Student: The target is hypoxanthine phosphoribosyltransferase from Cytophagales, a purine salvage enzyme.

Its sequence: MESSTRLLIQDKYFVPYLSEQQMRQRVQELGKQIATDYADKKPLLLCILNGSFIFAADLVRSMDTVCQVSFLKYSSYIKDKSSNQAKDLLGIQGLNENLKDRHLIVVEDIVDTGTTMDKLLKELDSHKPASIEIATCLFKPSALKFNISPKYVAFSIPNHFVIGYGLDYDNYGRHLSGIYICDEDE

The starting minibinder, 89 residues long: QSLSAIDRLAAAFQAYAREYNAKYYGDDDDDDRSKRFKKAKKKKKNRTPEERAAARRYRRLERLLYKYYAKTNPTSPYYLTPEERAALQ

Here is the predicted structure of the unmutated complex.
Amino acid sequence: MESSTRLLIQDKYFVPYLSEQQMRQRVQELGKQIATDYADKKPLLLCILNGSFIFAADLVRSMDTVCQVSFLKYSSYIKDKSSNQAKDLLGIQGLNENLKDRHLIVVEDIVDTGTTMDKLLKELDSHKPASIEIATCLFKPSALKFNISPKYVAFSIPNHFVIGYGLDYDNYGRHLSGIYICDEDE
Amino acid sequence: QSLSAIDRLAAAFQAYAREYNAKYYGDDDDDDRSKRFKKAKKKKKNRTPEERAAARRYRRLERLLYKYYAKTNPTSPYYLTPEERAALQ
Repeated sequence: MESSTRLLIQDKYFVPYLSEQQMRQRVQELGKQIATDYADKKPLLLCILNGSFIFAADLVRSMDTVCQVSFLKYSSYIKDKSSNQAKDLLGIQGLNENLKDRHLIVVEDIVDTGTTMDKLLKELDSHKPASIEIATCLFKPSALKFNISPKYVAFSIPNHFVIGYGLDYDNYGRHLSGIYICDEDE
Repeated sequence: QSLSAIDRLAAAFQAYAREYNAKYYGDDDDDDRSKRFKKAKKKKKNRTPEERAAARRYRRLERLLYKYYAKTNPTSPYYLTPEERAALQ
């Protein structure tokens, strides 16, 4: 069944893995859970570009609570000159909010190695927020290099390469409505 | 009561995974998932016998966790629905 829907992206084939319906149902469920947990806390969602844009939009639309949403770019390739206007948050672009005493939710498309997330959490923590939690669409616990335990996970997956729902292969495939897995030989 | 045997195995695997990935992929800190994927495939083709043995042990533990958790705990980070498992076959 799935073999008839194989997609060729660049030099790799991808097959359906998680359907649009599975994504919709789980993200709605997760958004309701977050809304309950953060009732009256007015969380600030820090949504990490580019890959989180679909997950973040669907997640926020499933949350029925007062919250703020900010999309930001975080780069491990940090240049002081490229962030002249970024005052106290090196490597973060697009963040203008005061983080002190705020309840922060970092929204990501995937946590796999945890390298970027570990750096980001340390930087955010230096601003003395009231709390920091992670909401990630996908989590690969077997790929971790750091001790990171996201609180909100839509799906945990094996250590396979995936695309869709914001995730890419060479910037392609972000538009796919579900998750596709690379059809590898090994 | 203490943690179940499955919970203890999952905790041990996550600790092992961090050490394994730090040892064999610790200097690959590229933010670009596509570049990391391509580098990892190239690295797999050039593994030494020691690295191959370590990768086999790692994958064996991962498969054991998914096999046990697939049946019993939908909240586990290693849980796969029947549909997800079928997609991997």

Where do they meet?

Tutor: Largely on target loops and a short helix. Binder helices 1 and 3 flank target S142, while helix 2 lies against target F161 and Y169, near the acidic D112 and D170. Nothing here comes from an assay: structures and binding effects alike are a model's predictions.

Student: The starting design is our baseline. What does K41M, in binder helix 2, do?

Tutor: Predicted affinity is about the same. The lysine forms a salt bridge with target E184 but also sits near the positive target K12. Methionine only grazes K12, so losing an attraction and a repulsion together may cancel out. The baseline stays.

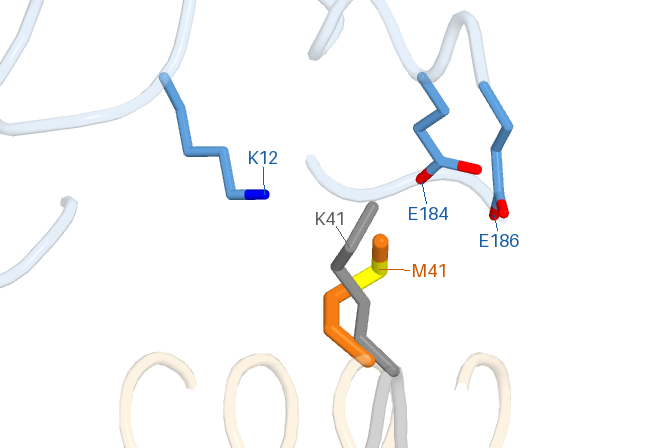
K41M beside target K12, E184 and E186, with the old side chain gray, the new one orange and target residues blue. The close-ups each come from a single predicted structure, whose polar contacts are dashed; only those that persist from model to model count as bonds in the text.

Student: And D31Q, in the loop before helix 2?

Tutor: Again, predicted affinity hardly moves. Like aspartate, glutamine hydrogen-bonds to target S76 and T116 and to the S76 backbone. This spot seems to accept a polar group with or without a charge. The baseline keeps D31.

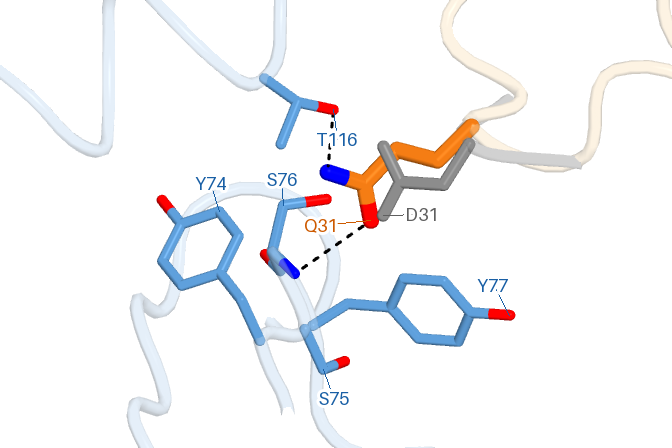
D31Q with target S76, T116 and nearby residues.

Student: What about A17W/P77Y, in helix 1 and the loop after helix 3?

Tutor: Predicted affinity is lower. Alanine touches only target S142, whereas tryptophan spreads from S142 to K145. Tyrosine, replacing a proline with little contact, rests on target R26 and pairs its backbone with S156. But the binder shifts, and its R18 and N21 lose contacts. The added bulk may displace useful interactions, though neither replacement can be blamed alone.

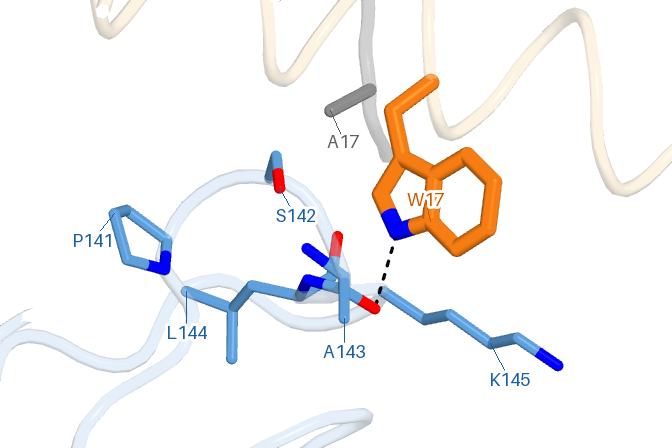
A17W alongside target residues P141 to K145.

Student: How does E84M, in helix 4, fare?

Tutor: It leaves predicted affinity essentially unchanged. Glutamate has no lasting partner, while methionine reaches target L18, F155 and I157, and binder L88 meets target P158. The contacts don't explain why this extra hydrophobic packing brings no gain, and the replacement is dropped.

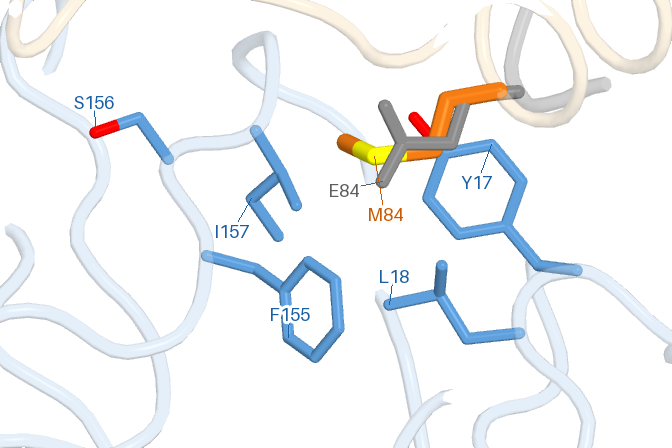
E84M near target L18, F155 and I157.

Student: Suppose we make N21E/A87L, in helices 1 and 4?

Tutor: Predicted affinity is far lower, and the mutant cannot be placed reliably on the target. In the baseline, N21 hydrogen-bonds to the target backbone at S142, A143 and L144, while A87 has no stable contact. Glutamate lacks asparagine's hydrogen-bond donor, a plausible cause, but the leucine may contribute too.

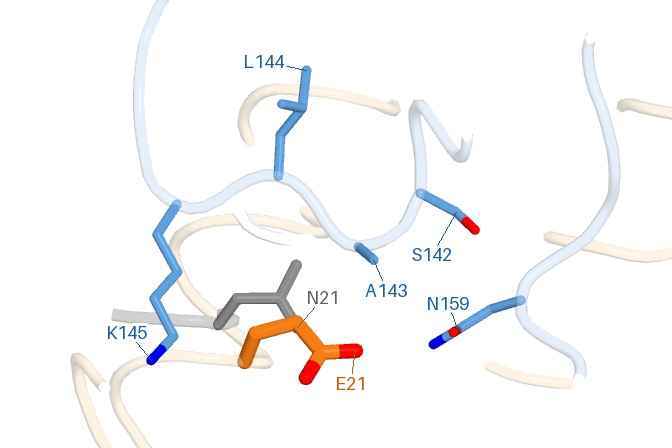
N21E laid onto the earlier design's pose, with target S142 to K145 and N159.

Student: What happens with A17I/P77E?

Tutor: This mutant has higher predicted affinity and becomes the baseline. Isoleucine rests on target S142, as alanine does. Where proline only brushes the target, glutamate forms a salt bridge with R26 and a backbone hydrogen bond with S156. Binder Q14 and Y66 also gain hydrogen bonds, while D31 loses one. The charge pairing is an appealing explanation, but the two replacements cannot be separated.

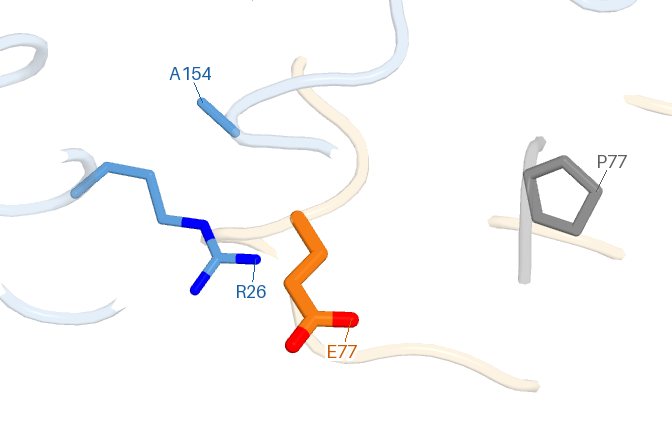
P77E with target R26 and A154, the old binder laid onto the new pose.

Student: From there, what about L65F/Y79A, in helix 3 and the following loop?

Tutor: Predicted affinity drops. Phenylalanine reaches target P141 and S142, where leucine makes no steady contact. Alanine preserves the loop's backbone bonds and still touches target Y17 and L18, but loses tyrosine's side-chain bond to the Y17 backbone. Binder N21 also loses hydrogen bonds, and these losses may outweigh the new packing.

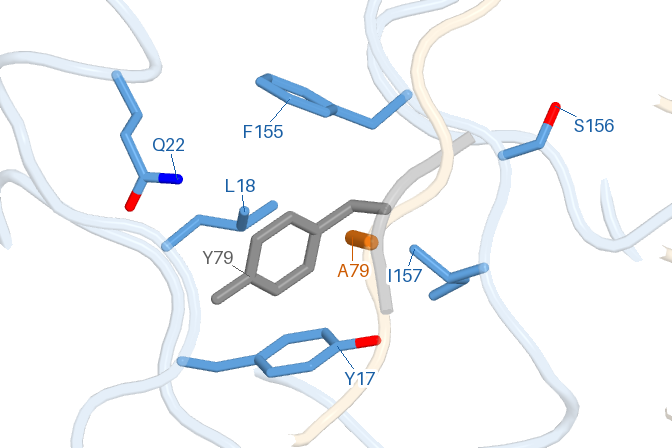
Y79A with target Y17, L18 and S156.

Student: And Y79A paired with another helix 3 replacement, as Y66F/Y79A?

Tutor: That also lowers predicted affinity. Without its hydroxyl, binder residue 66 lies against target I157 and P158 but no longer bonds to S142 or the N159 backbone. Alanine again gives up a bond to target Y17. Both hydroxyls may matter, though their shares are unknown.

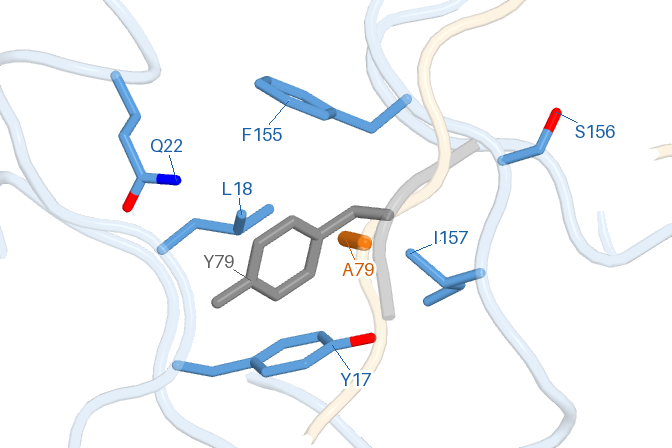
Y79A among target Y17, L18, Q22 and F155 to I157.

Student: What does A22D do in helix 1?

Tutor: Predicted affinity is lower. Either side chain only skims target K145, so the new charge finds no salt bridge. Farther away, binder Y66, Y79 and L80 each lose an interaction, but the local contacts don't explain why.

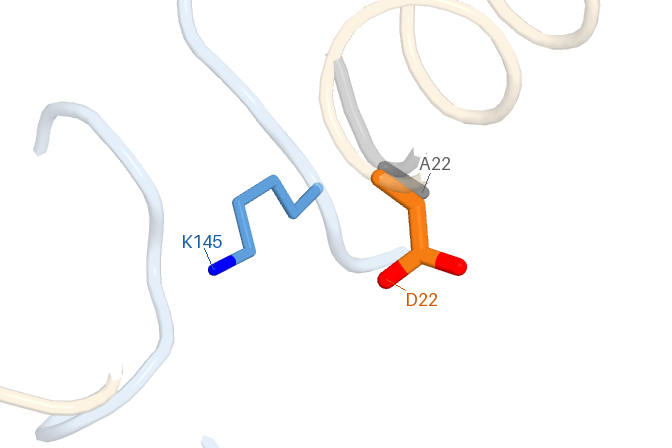
A22D next to target K145.

Student: How about combining the helix 3 replacements as L65F/Y66F?

Tutor: The pair gives lower predicted affinity. Both new rings touch target P141, yet residue 66 again loses its hydrogen bonds to target S142 and N159, and binder N21 loses one to target L144. Added nonpolar contact apparently fails to make up for them.

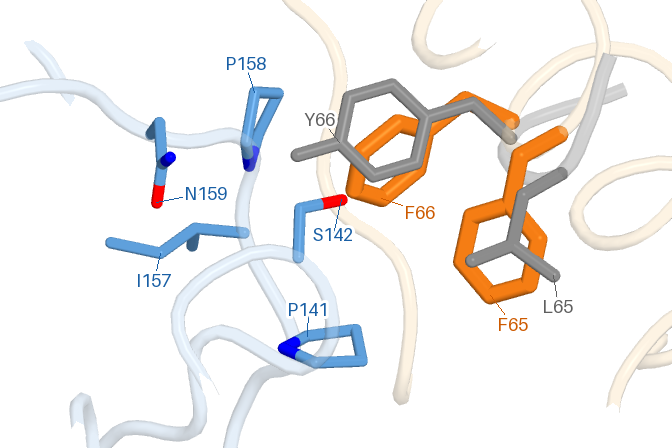
L65F/Y66F with target P141, S142 and I157 to N159.

Student: And E62M/Y66F, in the same helix?

Tutor: Here predicted affinity is far lower. Methionine still touches target S142 but lacks glutamate's hydrogen bond, and F66 has no lasting hold on the target. Both positions thus stop bonding to the serine's hydroxyl, which suggests that it needs polar partners.

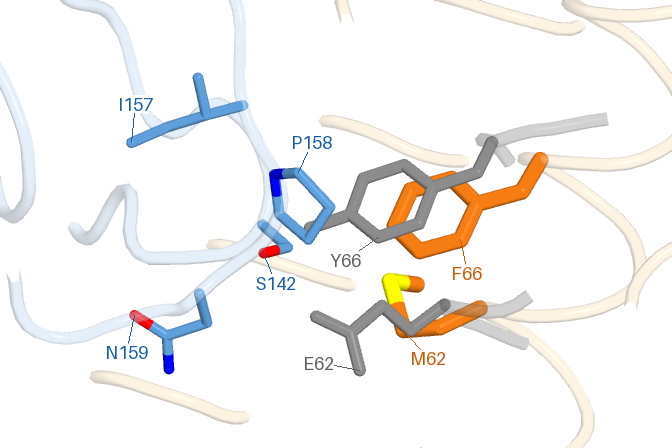
E62M/Y66F around target S142 and I157 to N159.

Student: What does K41M do on the A17I/P77E baseline?

Tutor: It lowers predicted affinity. Here lysine lies against target K12 with no bridge to E184, and methionine scarcely reaches K12. Relieving that repulsion should help, so the cause may lie elsewhere: binder R18 loses contact with target L144, F146 and N147.

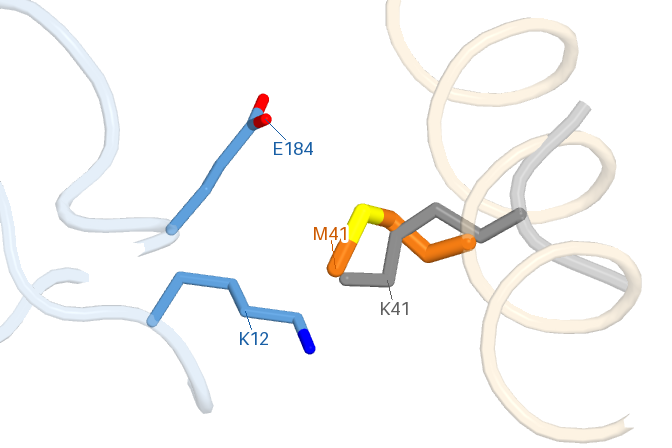
K41M with target K12 and E184.

Student: What about I17V/R18F, in helix 1?

Tutor: Predicted affinity falls. The smaller valine still meets target S142. Phenylalanine retains arginine's contacts with target L144, F146 and N147, but not K145. A looser fit at either position could be responsible.

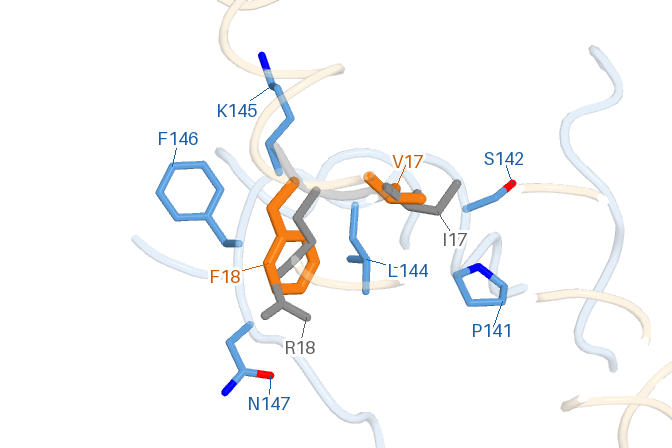
I17V/R18F beside target S142 and L144 to N147.

Student: And Q14K/N21D, also in helix 1?

Tutor: Predicted affinity is much lower. Lysine loses glutamine's hydrogen bond to the target P141 backbone. Aspartate gains a salt bridge with target K145 but gives up asparagine's bonds to the backbone from S142 to L144. Both mutants with an acid at binder position 21 fare badly, suggesting that the amide matters, although each carries a second replacement.

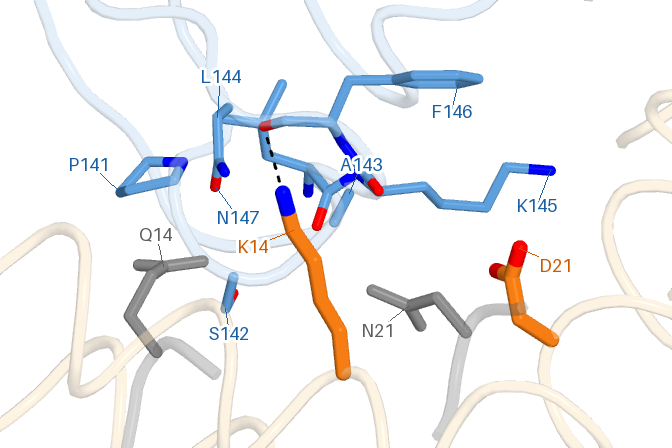
Q14K/N21D along target residues P141 to N147.

Student: What comes of K43I, in helix 2?

Tutor: The result is lower predicted affinity. Neither residue holds a contact with the target. Distant binder E84 loses a hydrogen bond to target Y17, but the contacts offer no direct explanation.

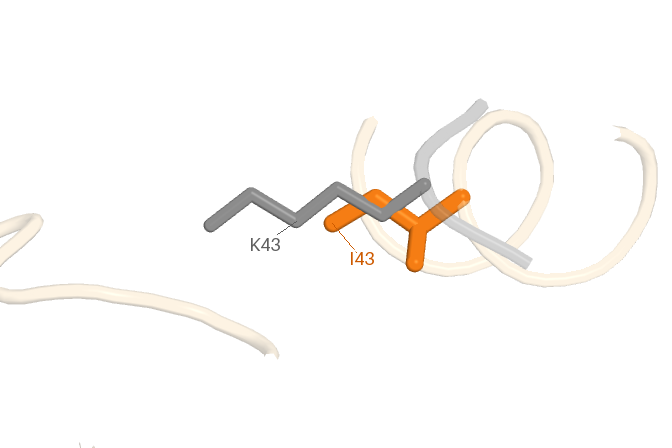
K43I, with no target residue close enough to draw.

Student: How does L65F/Y78V fare, in helix 3 and the following loop?

Tutor: Predicted affinity rises, making this the baseline. Phenylalanine adds packing against target P141 and S142, while valine has less contact with target S156 than tyrosine does. Binder E62 and Y66 gain contacts, though R18 loses several. Unlike the earlier L65F mutants, this one retains both Y66 and Y79. The ring may help when those tyrosines are present, but valine could also be responsible.

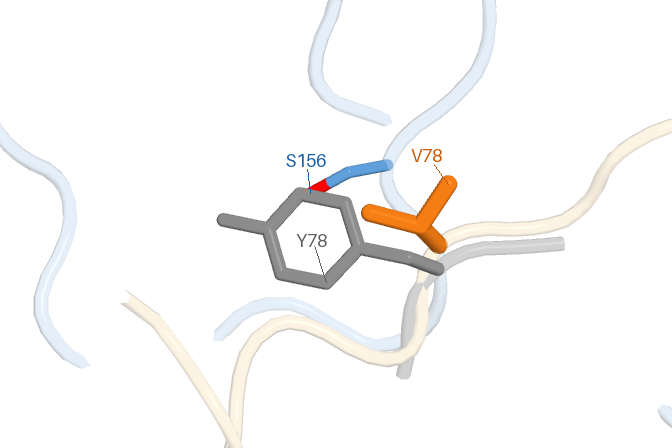
Y78V beside target S156.

Student: And K41M on this baseline?

Tutor: Now predicted affinity is higher, and the replacement is kept. Lysine bridges to target E184 while sitting near the like-charged K12. Methionine avoids that repulsion and packs against E184. That packing is absent from the earlier K41M mutants, which may be why the same replacement is neutral, harmful or helpful depending on its background.

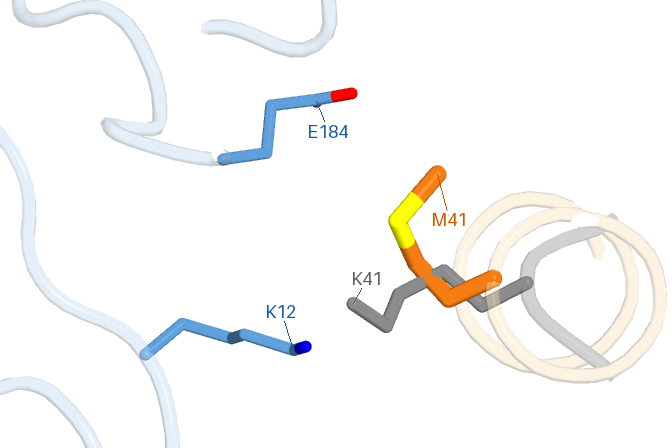
K41M near target K12 and E184.

Student: What about R33E/K44Y, both in helix 2?

Tutor: Predicted affinity goes down. Arginine lies on target F161 and L167 and bonds to the backbone of V162 and D168. Glutamate keeps the F161 contact and bridges to target K140, but loses those bonds and approaches the negative D112. Tyrosine forfeits lysine's salt bridges to target E184 and E186 and finds no new partner. Either loss could explain the result.

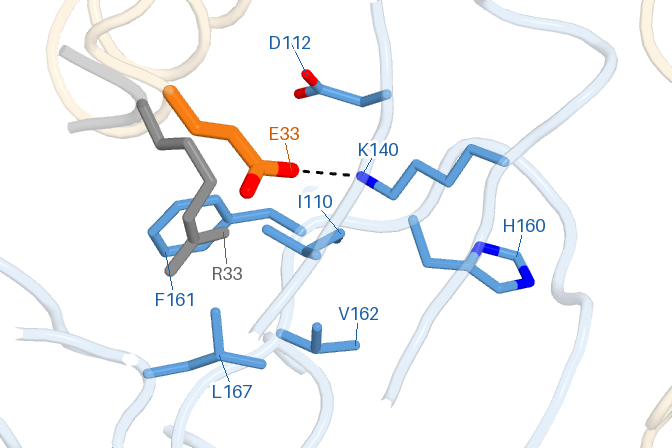
R33E among target D112, K140, F161, V162 and L167.

Student: Which design is best overall?

Tutor: The one carrying A17I/K41M/L65F/P77E/Y78V. Its predicted affinity is far higher than the starting design's, and its interface is modelled with confidence.

Its sequence: QSLSAIDRLAAAFQAYIREYNAKYYGDDDDDDRSKRFKKAMKKKKNRTPEERAAARRYRRLERLFYKYYAKTNPTSEVYLTPEERAALQ

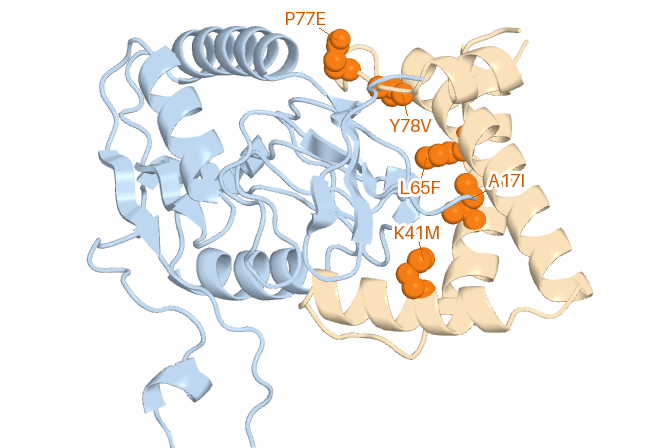
The whole final complex, target pale blue and binder pale orange, with side chains that differ from the start as orange spheres.

Student: So what does this target want from a binder?

Tutor: The predictions favor hydrogen bonds around target S142, with packing alongside. On the binder, that means an amide at 21, glutamate at 62 and tyrosine at 66, supported by nonpolar I17 and F65.

In binder helix 2, they favor arginine at 33 to bond with the target backbone, and positive residues at 36, 38 and 44 facing target D112, D170 and the E184 and E186 pair. Aromatic F37 covers target F161 and Y169. Methionine suits position 41, but only in the final background, and in the preceding loop position 31 accepts aspartate or glutamine.

After helix 3, the favored loop pairs its backbone with target S156, placing binder E77 against target R26 and binder Y79 against target Y17 and L18.

The predictions argue against acids at binder positions 21, 22 and 33, and against trading the hydrogen-bonding groups at 62, 66 and 79 for nonpolar ones. Much of this rests on paired replacements, so single positions remain uncertain, and extra hydrophobic contact alone does not reliably raise predicted affinity.